Target, a pentapeptide repeat-containing protein from Cyanophyceae: MNDSKRELTEITVKELLRRYAAGERDFSYVAIDDLHEKLPRGVDLSSINLERSGLNVDFSGCIVRKANLRYTIWHFWKWENADFSDSDFTGINNISSCIFTRCNFSYTNWEEADLLQSTFEDCDLTGASFDNARLTEVDFYG

Starting binder, a nanobody (VHH): QVQLVESGGGLVQAGGSLRLSCAASGSISRIYVMGWYRQAPGKQRELVAAINNRGDIFYADSVKGRFTLSRDNAKNTVYLQMNSLKPEDTAVYYCNVWSVGSYWGQGTQVTVSS

Backbone model:
Amino acid sequence: MNDSKRELTEITVKELLRRYAAGERDFSYVAIDDLHEKLPRGVDLSSINLERSGLNVDFSGCIVRKANLRYTIWHFWKWENADFSDSDFTGINNISSCIFTRCNFSYTNWEEADLLQSTFEDCDLTGASFDNARLTEVDFYG
Amino acid sequence: QVQLVESGGGLVQAGGSLRLSCAASGSISRIYVMGWYRQAPGKQRELVAAINNRGDIFYADSVKGRFTLSRDNAKNTVYLQMNSLKPEDTAVYYCNVWSVGSYWGQGTQVTVSS
Repeated sequence: MNDSKRELTEITVKELLRRYAAGERDFSYVAIDDLHEKLPRGVDLSSINLERSGLNVDFSGCIVRKANLRYTIWHFWKWENADFSDSDFTGINNISSCIFTRCNFSYTNWEEADLLQSTFEDCDLTGASFDNARLTEVDFYG
Repeated sequence: QVQLVESGGGLVQAGGSLRLSCAASGSISRIYVMGWYRQAPGKQRELVAAINNRGDIFYADSVKGRFTLSRDNAKNTVYLQMNSLKPEDTAVYYCNVWSVGSYWGQGTQVTVSS
């Protein structure tokens, strides 16, 4: 039997915050959800590397500038007032209808992203790139 | 290594109801999303309804008010109650589960006659 699929390492929000506070920035290939513990509003996770991670986490009110979110898998429906400015969303895939309200996405890269049925409401998209992104049924308001 | 068992499809007259179920089993670490897609002949596959592990539920506009998604966490099973069915709901319905990867059922046919 042969299984070559890369498996994600499950971590908790508490573990993420502890390691980040200790100076760690490489959280690639992790699976994180916030079912039992939520990110505090106002927490700063700038420069975090989440490349190829599975994210079911509410980033509402968080600061996540200059982050590497390339090829992530997003499984959350709604977040607001988050700052992702200067972050890289290249190649995100299999997005299940996310709603973003009043988020800062200025100077972000969404190249090759699959944003199926997502909504951006009152977001700052100044300088954002959507080259080769799949925008099927994506709505932009404001 | 997730196995999906789908059931509940079939033939029904317009206005009728069907209930689909999908049970996930196998080597499951954590399930983040369970849901249903559908594909009618000649059309692209579309997301119908999904529920995440926080309990948030998405419904496509075309099914809102008629379809209800629910989940039994103890059985890792998701249910799609389809009421007031219309001929345009005719499609193969696929269960989809997101864990450390994406897993798909084999599909179950739903046919709604006039």

The site spans target strand residues, including Asp33 and Asn56, and loops bearing acidic (Glu7, Glu10, Asp34) and aromatic (His75, Phe76, Trp77) side chains. Numbering is sequential along each chain, not by an antibody scheme, and all substitutions are in the binder. Structures and binding changes alike are computed, not observed.

## Candidate 1: F58N+G101K

Provided F58N+G101K is present, the binder's predicted hold tightens greatly. The starting design has no reliable pose. Now Asn58 in CDR2 rests against target Trp77 and Ser97 and hydrogen-bonds to the Ser96 backbone, while Lys101 in CDR3 lies against target Lys5 and Glu7. Either substitution could be responsible, and both are carried forward.

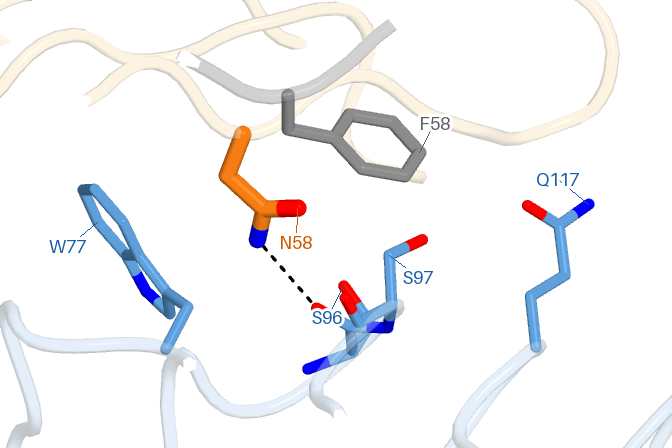
F58N near target Trp77, Ser96, Ser97 and Gln117, with the old side chain gray, the new one orange and target residues blue. Each close-up shows one of several predicted models, with close polar atoms joined by dashes; the text goes by what most predictions agree on, which may be fewer bonds.

## Candidate 2: V33A+V100T

With V33A+V100T introduced, predicted affinity rises. In CDR1, Ala33 keeps valine's contact with target His75 but loses Trp77. In CDR3, Thr100 preserves the packing on target Glu7, Leu8 and Glu10 and the backbone pairing with Leu8, and adds a hydrogen bond to Glu7. Binder Asn58 leaves target Ser97. Threonine offers a hydroxyl on a valine-like shape, which may help, though its effect is not isolated. Both substitutions stay.

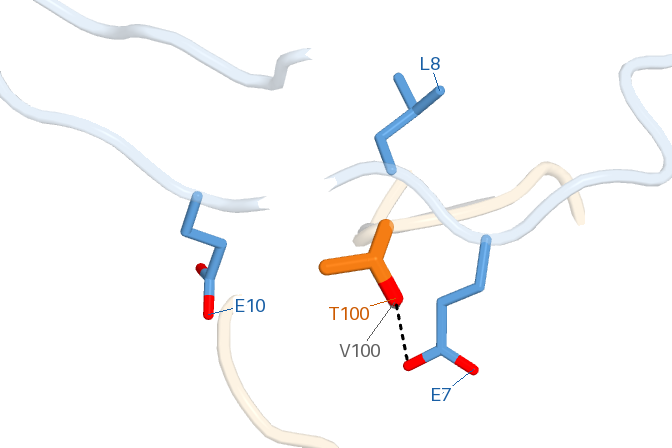
V100T with target Glu7, Leu8 and Glu10.

## Candidate 3: N53I

N53I is predicted to be a strongly affinity-reducing change. Asn53 in CDR2 hydrogen-bonds to target Asp33 and Asn56, which isoleucine's side chain cannot do. The pose shifts, Ile53 meets target Glu10, and framework contacts with target Asn94 and Arg134 disappear. The amide probably helps position the binder, and it is retained.

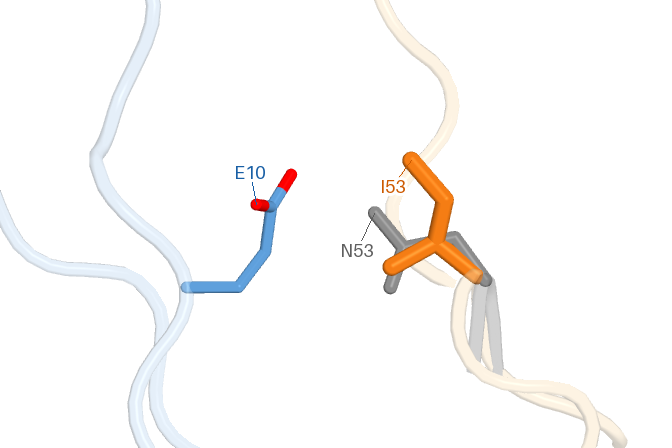
N53I near target Glu10, with the old binder laid onto the new pose.

## Candidate 4: W98L

Provided W98L is present, the modelled hold loosens sharply. Trp98 in CDR3 packs against target Ile73 and His75, whereas the leucine variant has no reliable pose. Hydrophobicity alone seems insufficient without the broad indole ring, so Trp98 stays.

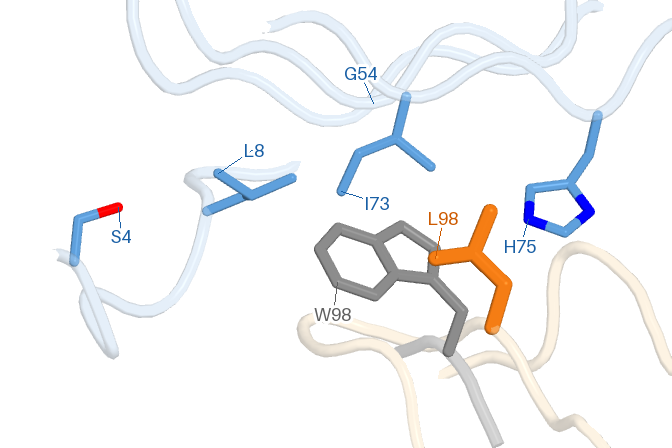
W98L with target Ser4, Leu8, Gly54, Ile73 and His75.

## Candidate 5: R30N

With R30N introduced, predicted affinity falls steeply. Arg30 in CDR1 forms a salt bridge with target Asp33. Asparagine is shorter and neutral, and the variant cannot be placed with confidence. This acidic patch appears to favor a long, positive side chain, and Arg30 remains.

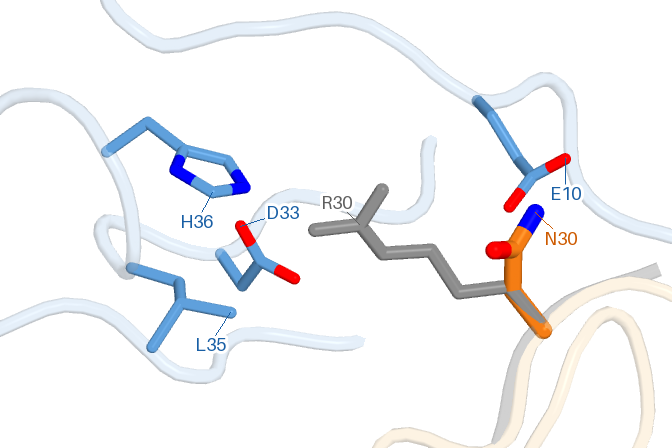
R30N laid onto the earlier design's pose, with target Glu10, Asp33, Leu35 and His36.

## Candidate 6: R30Y+W98N

R30Y+W98N greatly reduces computed affinity. Tyr30 gives up the salt bridge and only grazes target Glu10, Asp33 and Leu35. Asn98 keeps target His75 but loses Ile73. Binder Tyr32 also loses its packing on target Glu10, and binder Asn52 leaves target Asn56. Both positions were sensitive alone, so either may contribute. Neither substitution is kept.

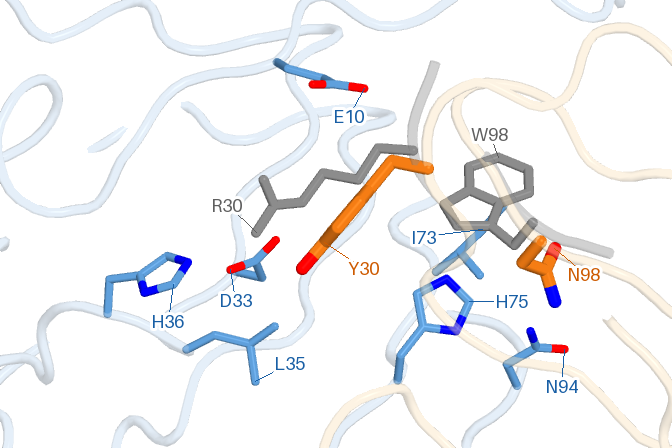
R30Y+W98N with target Glu10, Asp33, Leu35, His36, Ile73, His75 and Asn94.

## Candidate 7: N52H+S102H

Provided N52H+S102H is present, the hold is expected to loosen greatly. Asn52 in CDR2 hydrogen-bonds to target Asn56 and the His75 backbone and nestles against Trp77, while Ser102 in CDR3 merely brushes target Asp3 and Ser4. The variant lacks a credible pose and is dropped. Crowding at position 52 is plausible but not separately tested.

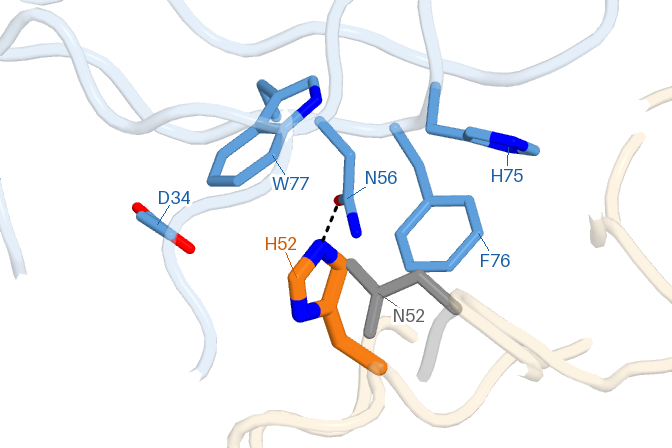
N52H with target Asp34, Asn56, His75, Phe76 and Trp77.

## Candidate 8: N52Y+T100R

With N52Y+T100R introduced, modelled affinity drops sharply. Large side chains replace Asn52, which bonds to target Asn56 and His75, and Thr100, which bonds to target Glu7 and Leu8. No dependable pose results, despite the acidic residues available to arginine. Either position may lack room, and the pair is discarded.

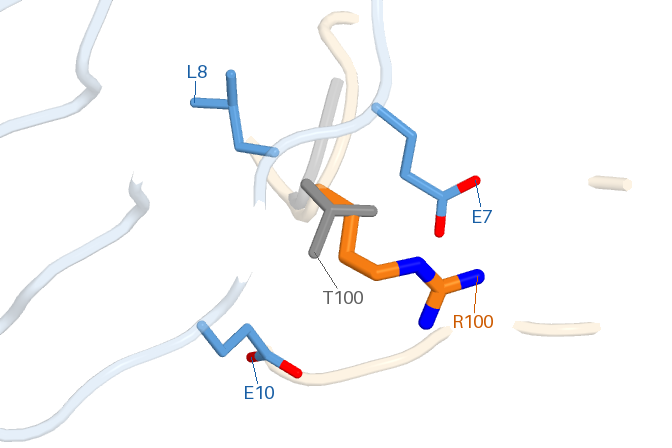
T100R laid onto the earlier design's pose, with target Glu7, Leu8 and Glu10.

## Candidate 9: R54K

R54K is a strongly affinity-reducing change in the prediction. Arg54 in CDR2 forms a salt bridge with target Asp34 and packs on Phe76, despite the nearby positive charge of Lys38. The variant adopts a different pose, with Lys54 scarcely reaching target Glu10 and Thr12. Since charge is conserved, arginine's reach and flat guanidinium group probably matter. Arg54 stays.

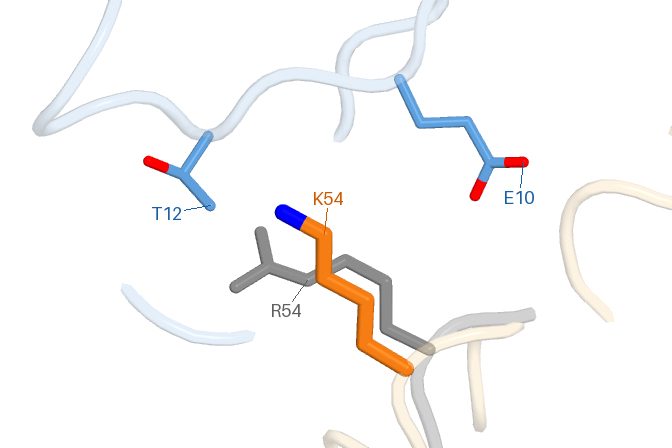
R54K near target Glu10 and Thr12, with the old binder laid onto the new pose.

## Candidate 10: Y32K

Provided Y32K is present, the predicted hold tightens. Tyr32 in CDR1 hydrogen-bonds to target Glu10 and packs on Glu10, Ala31 and Asp33. Lys32 instead forms salt bridges with both acids, keeping the backbone hydrogen bond to target Asn56. Binder Arg30 gains a bridge to Glu10, and binder Asn53 and Arg54 now touch target Leu35. Binder Asn52 loses target Asn56, and binder Arg45 its bond to target Arg134. Better charge pairing likely outweighs these losses, and this becomes the best design so far.

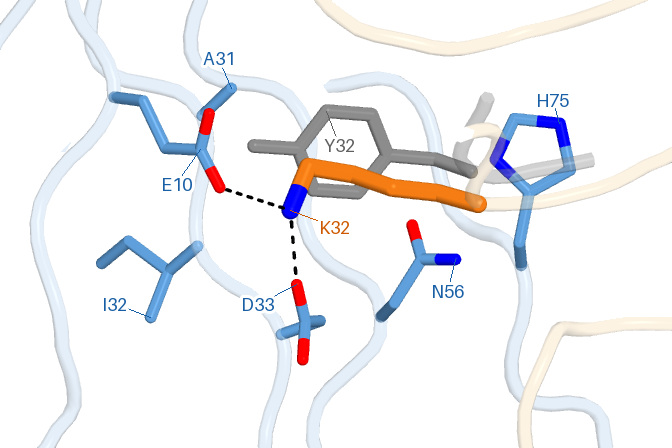
Y32K with target Glu10, Ala31, Ile32, Asp33, Asn56 and His75.

## Candidate 11: N52Y+D56Y

With N52Y+D56Y introduced, computed affinity falls a long way. Asn52 bonds to the target His75 backbone and packs on Trp77, while its CDR2 neighbor Asp56 only skims target Phe76 and Trp77. The variant has no reliable pose and is set aside. Again a ring at position 52 may fit poorly, though it never appears alone.

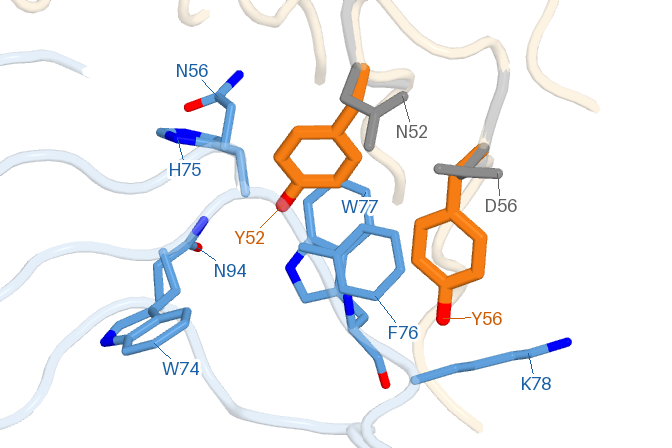
N52Y+D56Y laid onto the earlier design's pose, with target Asn56, Trp74, His75, Phe76, Trp77, Lys78 and Asn94.

## Candidate 12: A33H+W98Y

A33H+W98Y is predicted to reduce affinity greatly. Ala33 touches target His75, and Trp98 by now covers target Leu8, Gly54, Ile73 and His75. With both replaced, no convincing pose emerges. Histidine may crowd His75, or tyrosine may fill the tryptophan's space poorly. Neither is adopted.

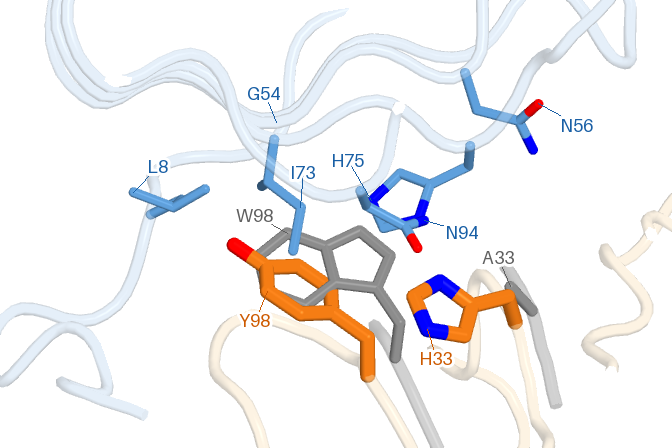
A33H+W98Y with target Leu8, Gly54, Asn56, Ile73, His75 and Asn94.

## Candidate 13: K32Y+D56P

Provided K32Y+D56P is present, the modelled hold loosens markedly. Restoring Tyr32 trades the salt bridges to target Glu10 and Asp33 for a hydrogen bond and packing, while Pro56 only grazes target Trp77. Binder Asn53 leaves target Leu35 and regains its bonds to target Asp33 and Asn56. The lost charge fits candidate 10, and proline may add a cost by constraining CDR2. The pair is not kept.

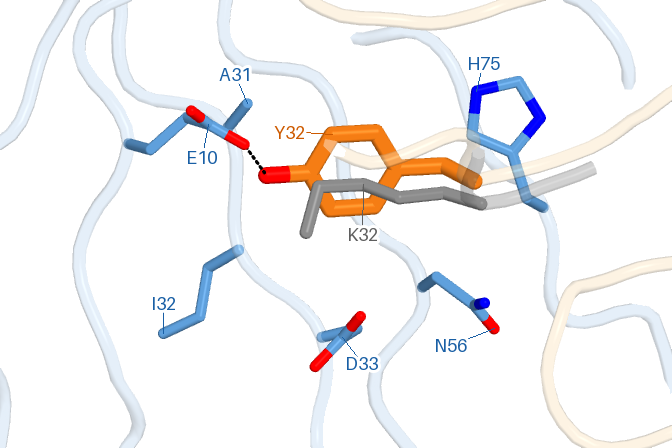
K32Y with target Glu10, Ala31, Ile32, Asp33, Asn56 and His75.

## Candidate 14: K32Y+N58K

With K32Y+N58K introduced, predicted affinity falls steeply. The pair removes both the salt-bridging Lys32 and Asn58, which packs on target Trp77 and bonds to the Ser96 backbone. No trustworthy pose remains. Earlier Tyr32 designs did have poses, so Lys58 probably contributes. Both are discarded.

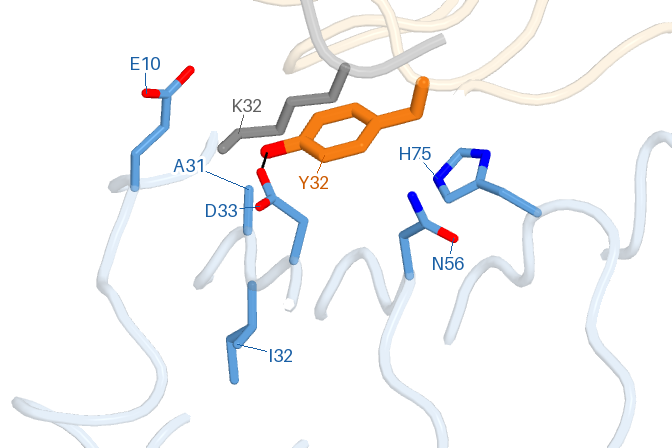
K32Y with target Glu10, Ala31, Ile32, Asp33, Asn56 and His75.

## Candidate 15: S99K

S99K is an affinity-reducing change in the model. Serine and lysine at this CDR3 position both make only marginal contact with target Ala31. Binder Asn52 and Asn53 even gain hydrogen bonds to target Asn56, and binder Thr100 gains packing on target Glu10. The contacts do not explain the decline, and Ser99 stays.

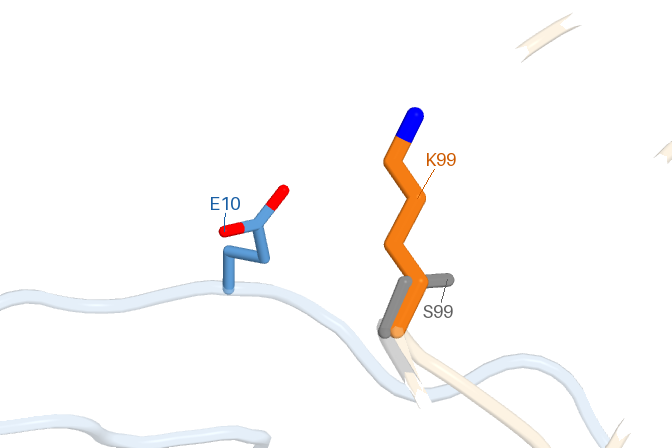
S99K with target Glu10.

## Candidate 16: A50L+N53S

Provided A50L+N53S is present, the hold is expected to loosen greatly. In CDR2, Ala50 sits against target Trp77 and Asn53 against target Leu35. The variant cannot be placed reliably and is dropped. Leucine may be too bulky, or serine too short to replace the amide.

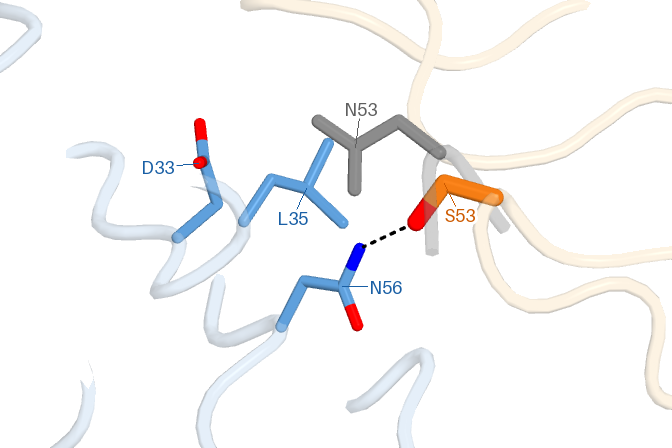
N53S with target Asp33, Leu35 and Asn56.

## Final design

The best design overall is candidate 10, carrying Y32K+V33A+F58N+V100T+G101K. It has a confidently modelled interface and far better predicted binding than the starting design.

Final sequence: QVQLVESGGGLVQAGGSLRLSCAASGSISRIKAMGWYRQAPGKQRELVAAINNRGDINYADSVKGRFTLSRDNAKNTVYLQMNSLKPEDTAVYYCNVWSTKSYWGQGTQVTVSS

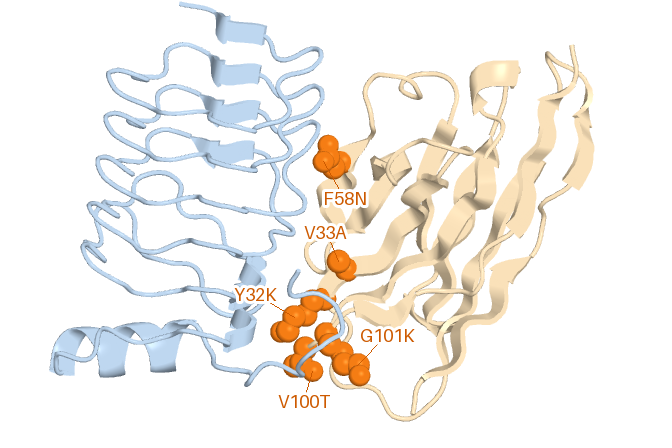
The final complex, with the target pale blue, the binder pale orange and side chains that differ from the start as orange spheres.

The predictions favor positive side chains facing the target's acids: binder Arg30 and Lys32 against Glu10 and Asp33, and arginine rather than lysine at binder position 54 against Asp34. They also favor binder Trp98 over the target's Leu8, Gly54, Ile73 and His75.

Around target His75 and Trp77, compact binder residues appear to fit: Ala33, Ala50 and the hydrogen-bonding Asn52 and Asn58. Binder Thr100 and Lys101 meet the target's Glu7 loop. Evidence for these six comes only from paired substitutions. Binder Asn53 is worth keeping beside target Leu35, and framework Tyr37, Gln44 and Asp61 add hydrogen bonds to target Asn94, Arg134 and Gln117, respectively.

The predictions argue against neutral residues at binder positions 30 and 32, smaller ones at 98, isoleucine at 53 and, less certainly, added bulk at 33, 50 or 52. Positive charge is not favored everywhere, as Lys99 shows, and seems most useful where it reaches an acidic partner.